# Minibinder mutations against a DUF3299 domain-containing protein

The target was a DUF3299 domain-containing protein from a Cryomorphaceae bacterium.

Target sequence: MRKGLTIALLCLGFCGIAQERLQWSGLEQIDFTEVYDKGTASWLQVPQWTLEQKANWDGKQWQITGYAIVLDPVDHVYAISAFPFSSCFFCGAAGPESVMELEFKRPVNLITDQVITVIGTLDLNTSPEQLPITLVGAEIK

Starting binder: PSEEVTEVFRDFLIRALNMSRAIRQYRENNGEVSPEELQERFESLKSALEWLKEHGGDEEVIREAESLVEYLERFL

Structure prediction before any mutation:
């Protein structure tokens, strides 16, 4: 690596500390195409990320407030949702854009519908087997 | 619960969310999905729920999955 490139990488890392709040309404802009998945014998919606969405979100630190969903209570696998699970989850217009999987830095214990604020790095997925977005390196604020 | 059970539930949740979006798009006359296809997706989702019940998924996870299926059924 050239020394100038190293300096640029350090600056990018520092600038990534900004703690902008991600709004669930902004995620409604995600376009999807349907793809048939042989493994599940069903149609899945695959996100079509624009260059602007990648530039704003992919690999960037954000914070978001939402409702926890327990995916695996034994191995502590969680998601975060725009809508509460226990009361008319789909009446709130829940869709693939309204839920993110969480990968926490450290073990946490959450219960479904606990309101949490999480800070982490967005990882934009293209696989039909994943939620569109994973929040990696997550921490409860 | 095994890694397989967790993966099936994650997949189940994703498919339920996709179906919810498709139903809303259909009702708003913006969707491409027919009522027959929506019913087929619903039957596939119910089959996944039965798999989870048979393979010893966590009771809390199963109740959450049953709630999703029950809710989606009301739209069909």
């Amino acid at each position: 690596m050239r020394k100038g490139l190293t300096i640029a990488l350090l600056c990018l890392g520092f600038c990534g500390i900004a703690q902008e709040r991600l709004q669930w309404s902004g995620l409604e802009q995600i376009d999807f195409t349907e793809v048939y998945d042989k493994g599940t014998a069903s149609w899945l919606q695959v996100p079509q990320w624009t260059l602007e969405q990648k530039a704003n979100w992919d690999g960037k630190q954000w914070q978001i407030t939402g409702y926890a969903i327990v995916l695996d209570p034994v191995d502590h696998v969680y998601a975060i949702s725009a809508f509460p699970f226990s009361s008319c989850f789909f009446c709130g217009a829940a869709g693939p854009e309204s839920v993110m999987e969480l990968e926490f830095k450290r073990p946490v214990n959450l219960i479904t519908d606990q309101v949490i604020t999480v800070i982490g790095t967005l990882d934009l997925n293209t696989s039909p087997e994943q939620l569109p977005i994973t929040l990696v390196g997550a921490e409860i604020k | 619960p095994s890694e397989e059970v967790t993966e099936v539930f994650r997949d189940f949740l994703i498919r339920a969310l996709n179906m919810s979006r498709a139903i809303r798009q259909y009702r708003e006359n913006n969707g491409e999905v027919s009522p027959e296809e929506l019913q087929e997706r619903f039957e596939s989702l119910k089959s996944a729920l039965e798999w989870l019940k048979e393979h010893g998924g966590d009771e809390e996870v199963i109740r959450e999955a049953e709630s999703l299926v029950e809710y989606l059924e009301r739209f069909l």

All structures and binding effects here were computed, not measured.

## Asp11Phe + Asn18Arg + Arg41Gln + Leu72Arg

Binder Asp11, Asn18 and Leu72 touched target Thr40, Gln45 and Phe90, respectively, while Arg41 lay against target Trp43 and formed a salt bridge with Glu34. Predicted affinity fell far below that of the starting design. Gln41 lost both partners, and Arg72 traded nonpolar contact for a hydrogen bond to the Phe90 backbone. Either loss may have contributed.

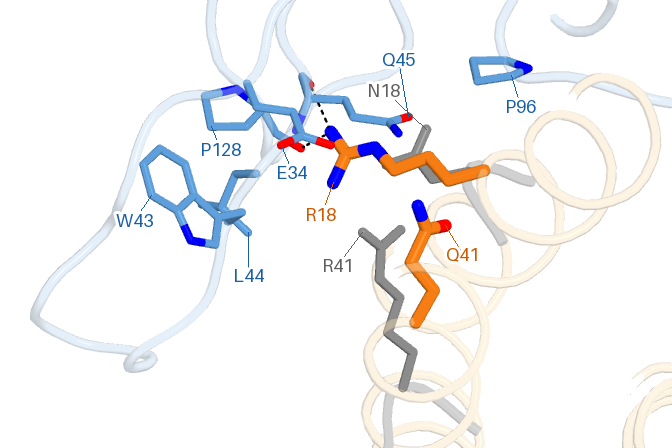
Asn18Arg and Arg41Gln near target Glu34, Trp43 and Gln45, with old side chains gray, new ones orange and target residues blue. Each close-up shows one of several predicted models, with close polar atoms joined by dashes; the text counts only contacts that most of the models share.

## Leu17Asn

Leu17, in binder helix 1, nestled among target Phe89, Ala94, Gly95, Pro96 and Val99. All told, the mutant was predicted to bind more weakly. Asn17 reached only Gly95, and a polar amide probably suited this nonpolar pocket poorly.

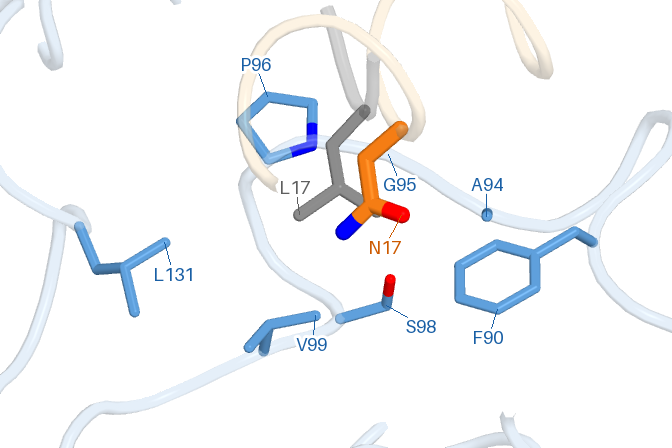
Leu17Asn with target Ala94, Gly95, Pro96 and Val99.

## Arg21Lys

Binder Arg21 touched target Phe32 and Pro96, hydrogen-bonded to Gln45 and formed a salt bridge with Glu97. Under this mutation, predicted affinity held steady. Lysine kept everything but the hydrogen bond, suggesting that a long, positive side chain sufficed. The starting sequence remained the working design.

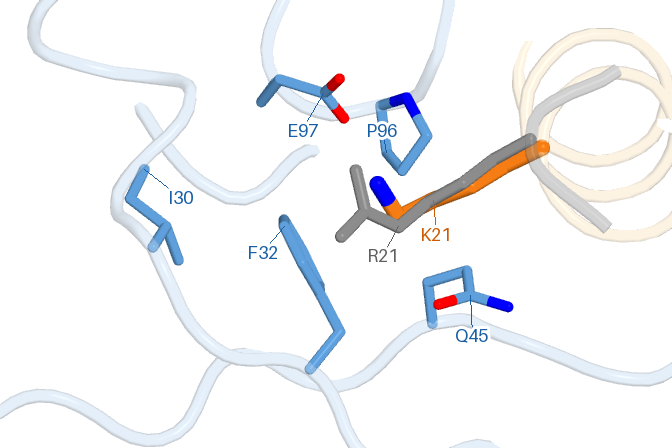
Arg21Lys with target Phe32, Gln45, Pro96 and Glu97.

## Glu37Phe

Glu37, in binder helix 2, hydrogen-bonded to target Trp43 and sat near the like-charged Glu34. The model suggested that phenylalanine left affinity far lower than before. The mutant could not be placed reliably on the target, and the old contacts did not explain so large a drop.

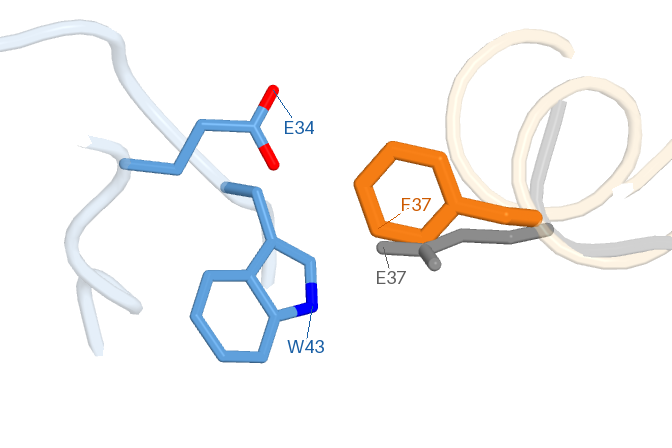
Glu37Phe overlaid on the earlier pose, with target Glu34 and Trp43.

## Phe9Asn + Asp11Asn + Leu17Met + Leu72Ile

Binder Phe9, Asp11 and Leu72 met target Leu71, Thr40 and Phe90, respectively, and Leu17 filled its pocket. Predicted binding deteriorated sharply, with no dependable binding arrangement. Replacing the Phe9 ring with a small amide was one plausible cause, though untested alone.

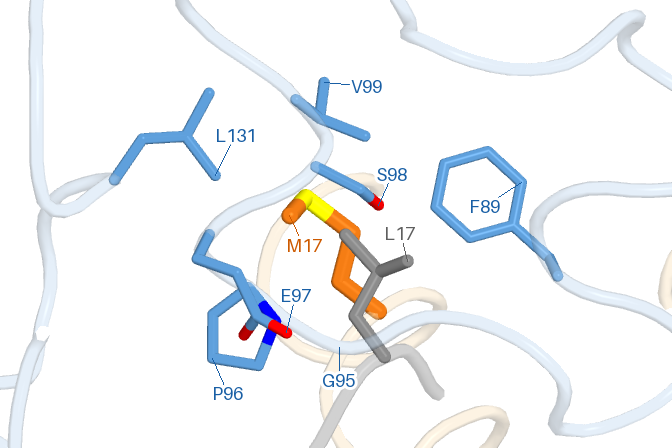
Leu17Met with target Phe89, Gly95, Pro96 and Val99.

## Phe9Tyr + Ser44Ala + Glu64Leu + Tyr71Ile

Binder Phe9 touched target Leu71, and Ser44 grazed Thr40 through Ser42. In helix 3, Glu64 contacted target Phe85 and hydrogen-bonded to Thr112, while Tyr71 covered Cys88, Phe90 and Cys91 and bonded to the Cys91 backbone. The mutant retained the working design's predicted affinity. Tyr9, Leu64 and Ile71 still reached target Leu71, Phe85 and Phe90, so the lost hydrogen bonds seemed dispensable.

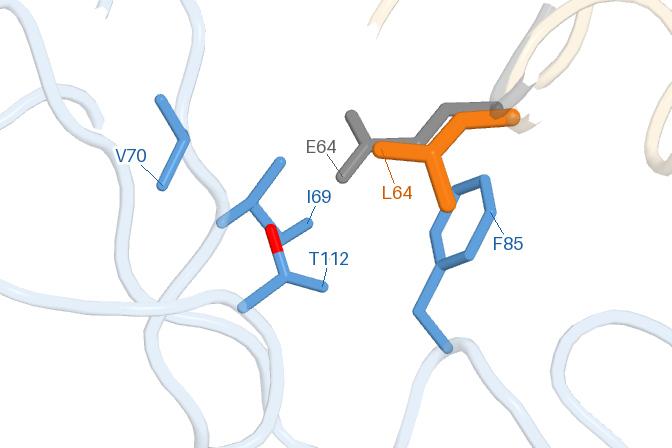
Glu64Leu with target Phe85 and Thr112.

## Glu64Met

This mutation changed only binder Glu64, the neighbor of target Phe85 and Thr112. Overall, the mutant was expected to bind no differently. Methionine kept the Phe85 contact, again suggesting that the Thr112 hydrogen bond added little.

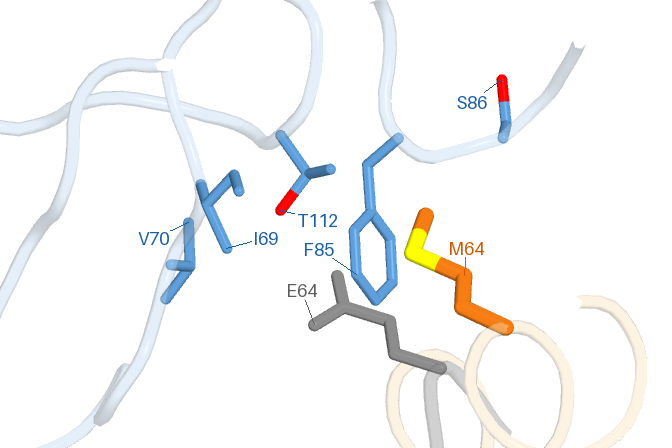
Glu64Met with target Phe85, Ser86 and Thr112.

## Asn18Leu + Arg21Phe + Arg41Met + Tyr71Ile

Binder Asn18 touched target Gln45, Arg21 and Arg41 paired with Glu97 and Glu34, and Tyr71 covered the Phe90 region. With these mutations, predicted affinity went down. The binder shifted, bringing Leu18 against target Leu44 and Phe21 against Phe89, Gly95 and Pro96. The new nonpolar contacts apparently did not make up for the lost salt bridges and hydrogen bonds.

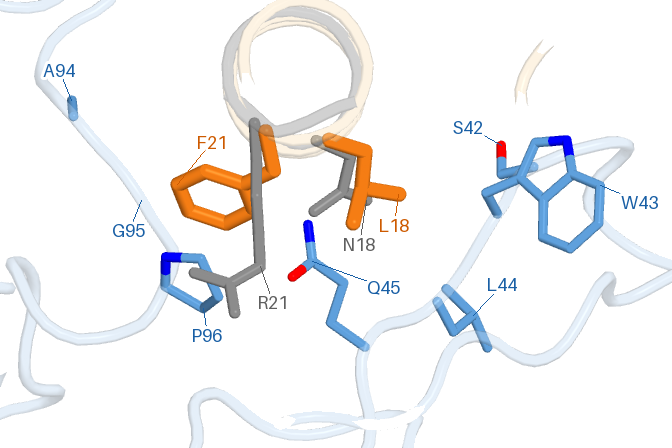
Arg21Phe and Asn18Leu with target Leu44, Gln45, Gly95 and Pro96, the old binder overlaid on the new pose.

## Ala16Leu

Ala16, in binder helix 1, only brushed target Phe90. Modelling put the mutant's affinity higher than before. Leucine reached both Phe89 and Phe90, probably filling space beside the rings that a methyl group left empty. This mutant became the working design.

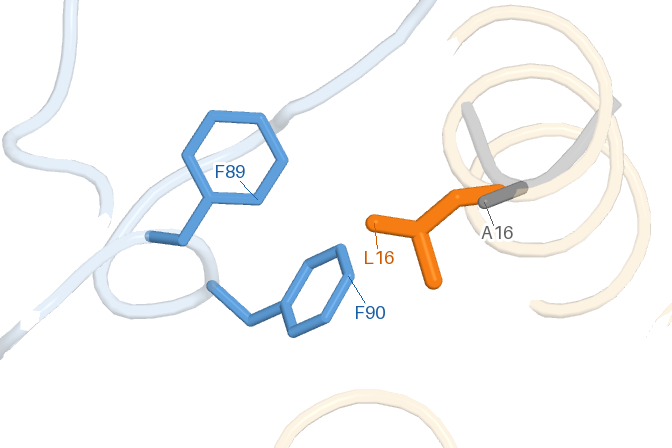
Ala16Leu with target Phe89 and Phe90.

## Leu17Phe + Arg21Ala + Glu64Gln + Leu68Glu

Binder Leu17 occupied its pocket, Arg21 met target Phe32, Gln45 and Pro96, Glu64 touched Phe85 and Ser86, and Leu68 lay against Phe85, Phe89 and Phe90. Computed binding deteriorated. Phe17 kept the pocket contacts, and Gln64 and Glu68 gained hydrogen bonds to the target backbone. However, Ala21 lost nearly all contact and Glu68 put a charge among aromatic rings, both possible costs.

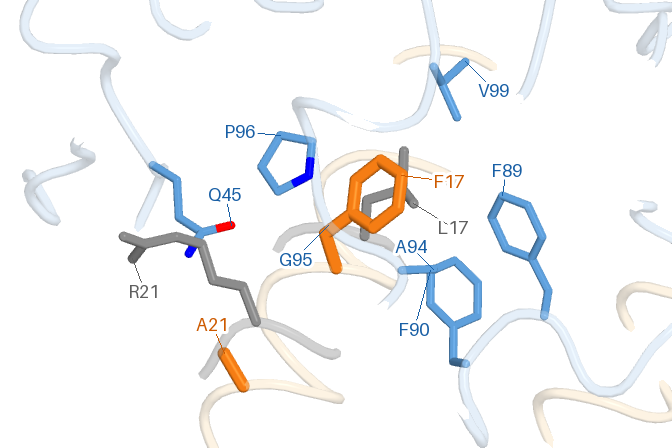
Leu17Phe and Arg21Ala with target Gln45, Phe89, Pro96 and Val99.

## Arg15Tyr + Arg24Val + Leu68Gly + Leu72Phe

Binder Arg15 skimmed target Thr40 and Ser42, and Arg24 engaged Ala93, the Ala94 backbone and Glu97. Leu68 and Leu72 both touched target Phe90. Predicted affinity was greatly diminished versus the working design, and the complex was too uncertain to interpret. Valine could not have kept the polar contacts of Arg24, and glycine may have destabilized helix 3.

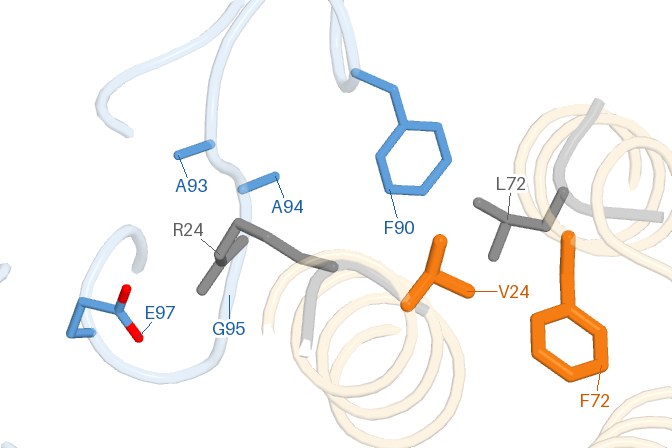
Arg24Val and Leu72Phe overlaid on the earlier pose, with target Phe90, Ala93, Ala94 and Glu97.

## Val5Arg + Arg21Lys + Ser44Val + Leu68Asn

Binder Val5 and Ser44 lightly touched target Asp72 and the Thr40 region, respectively. Arg21 met target Phe32, Gln45 and Pro96, and Leu68 met Phe85, Phe89 and Phe90. Taken together, the mutations were predicted to strengthen binding. Arg5 found no stable partner, but Lys21 paired with Glu97 and Val44 rested against Thr40. Asn68 hydrogen-bonded to the Phe85 backbone while still touching Phe89 and Phe90. The gain could not be assigned to one mutation, and all four entered the working design.

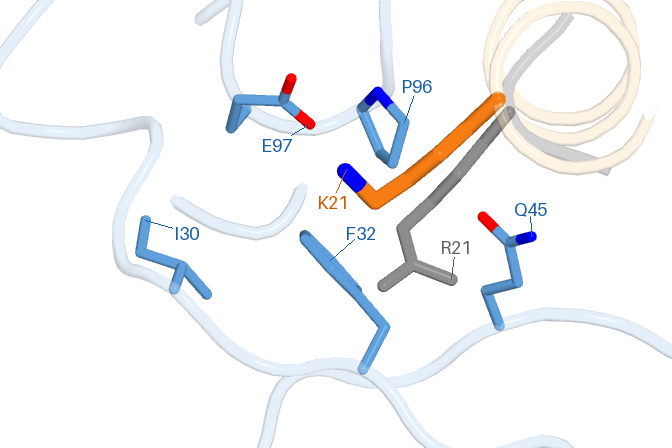
Arg21Lys with target Phe32, Gln45, Pro96 and Glu97.

## Leu16Ala + Asn18Ser + Val44Ala + Asn68Ala

Binder Leu16 and Asn68 touched target Phe89 and Phe90, with Asn68 also bonded to the Phe85 backbone. Asn18 hydrogen-bonded to target Gln45, and Val44 touched Thr40. Under these mutations, expected affinity went down. The smaller side chains lost Phe89, Thr40, the Phe85 bond and part of the Gln45 bonding, probably leaving a looser fit.

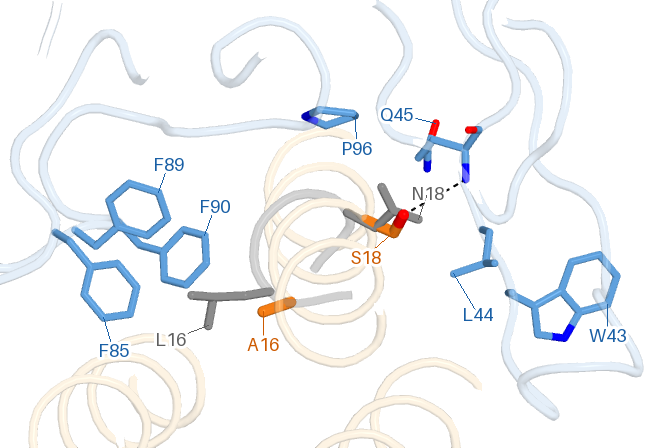
Asn18Ser and Leu16Ala with target Leu44, Gln45, Phe89 and Phe90.

## Phe9Val + Asn18Asp + Lys21Asn + Arg41Tyr

Binder Phe9 contacted target Leu71 and Phe85, Asn18 bonded to Gln45, and Lys21 and Arg41 paired with Glu97 and Glu34. The model left affinity far lower than before and gave no trustworthy placement. Removing positive charges and adding a negative one probably suited this acidic surface poorly, and shrinking Phe9 may also have hurt.

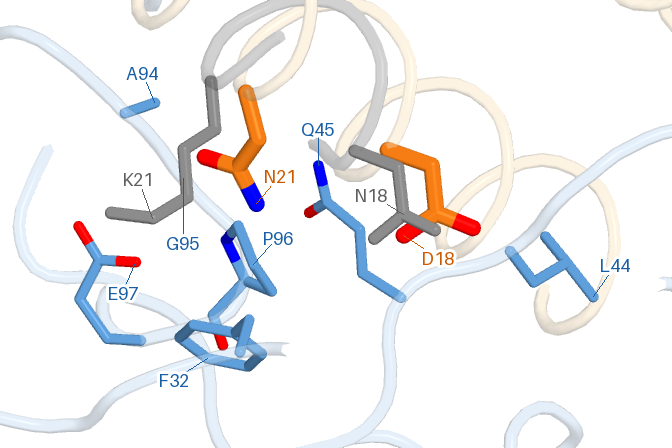
Lys21Asn and Asn18Asp overlaid on the earlier pose, with target Phe32, Gln45, Pro96 and Glu97.

## Asn68Val

Binder Asn68 hydrogen-bonded to the backbone of target Phe85 and touched Phe89 and Phe90. Predicted binding worsened after the mutation. Valine kept only Phe90, suggesting that the amide's hydrogen bond, its reach or both mattered.

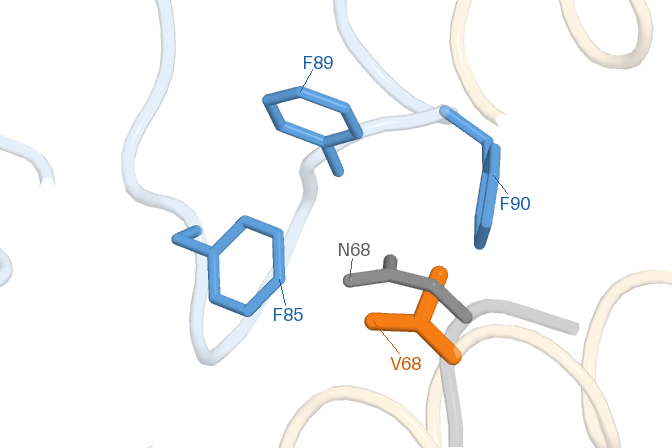
Asn68Val with target Phe85, Phe89 and Phe90.

## Ala65Asn

Ala65, in binder helix 3, sat against target Phe85. Computed affinity stayed level with the working design. Asn65 only grazed the ring, so this contact was probably minor or offset by small shifts elsewhere.

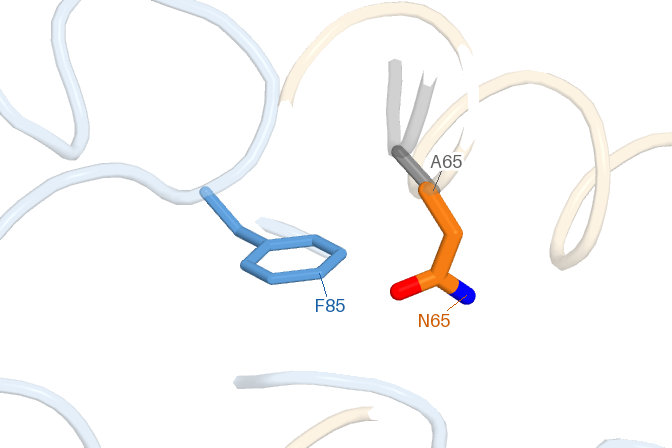
Ala65Asn with target Phe85.

## Glu64Val

Binder Glu64 touched target Phe85 and Ser86, near the like-charged Asp113. All told, the mutant was predicted to bind about as well. Valine kept both contacts, and removing the charge brought no evident benefit. The working design stayed unchanged.

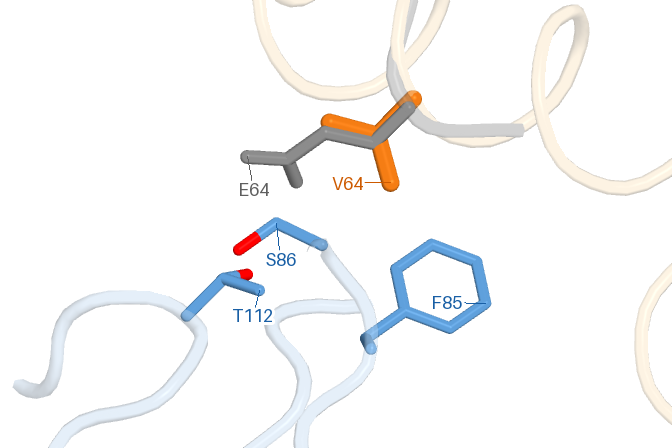
Glu64Val with target Phe85, Ser86 and Thr112.

## The final design and what the target wants

The best design carried Val5Arg + Ala16Leu + Arg21Lys + Ser44Val + Leu68Asn. It was predicted, with a confidently modelled interface, to bind far better than the starting binder.

Final binder: PSEERTEVFRDFLIRLLNMSKAIRQYRENNGEVSPEELQERFEVLKSALEWLKEHGGDEEVIREAESNVEYLERFL

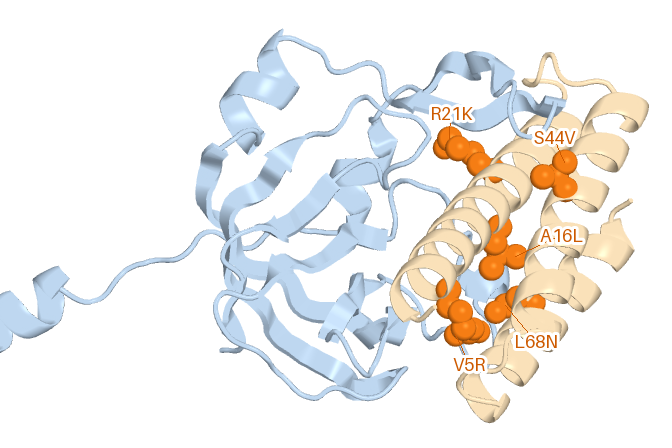
The final complex, with the target pale blue, the binder pale orange and side chains that differ from the start as orange spheres.

The predictions favored a nonpolar center on binder helix 1, with Leu16 against target Phe89 and Phe90 and Leu17 in the pocket between Phe89, Pro96 and Val99. On helix 3, they preferred asparagine to valine at position 68, where the amide reached the target's Phe85 backbone. Lysine or arginine suited binder position 21 near target Glu97, while position 64 accepted glutamate, methionine or valine.

Evidence from combined mutations was less certain. It favored an aromatic residue at binder position 9 against target Leu71, Asn18 facing Gln45, Arg24 beside Ala94 and Arg41 paired with Glu34.

The predictions argued against a small polar residue at binder position 17, phenylalanine at 37, shrinking Leu16, and removing the positive charges that faced the target's glutamates.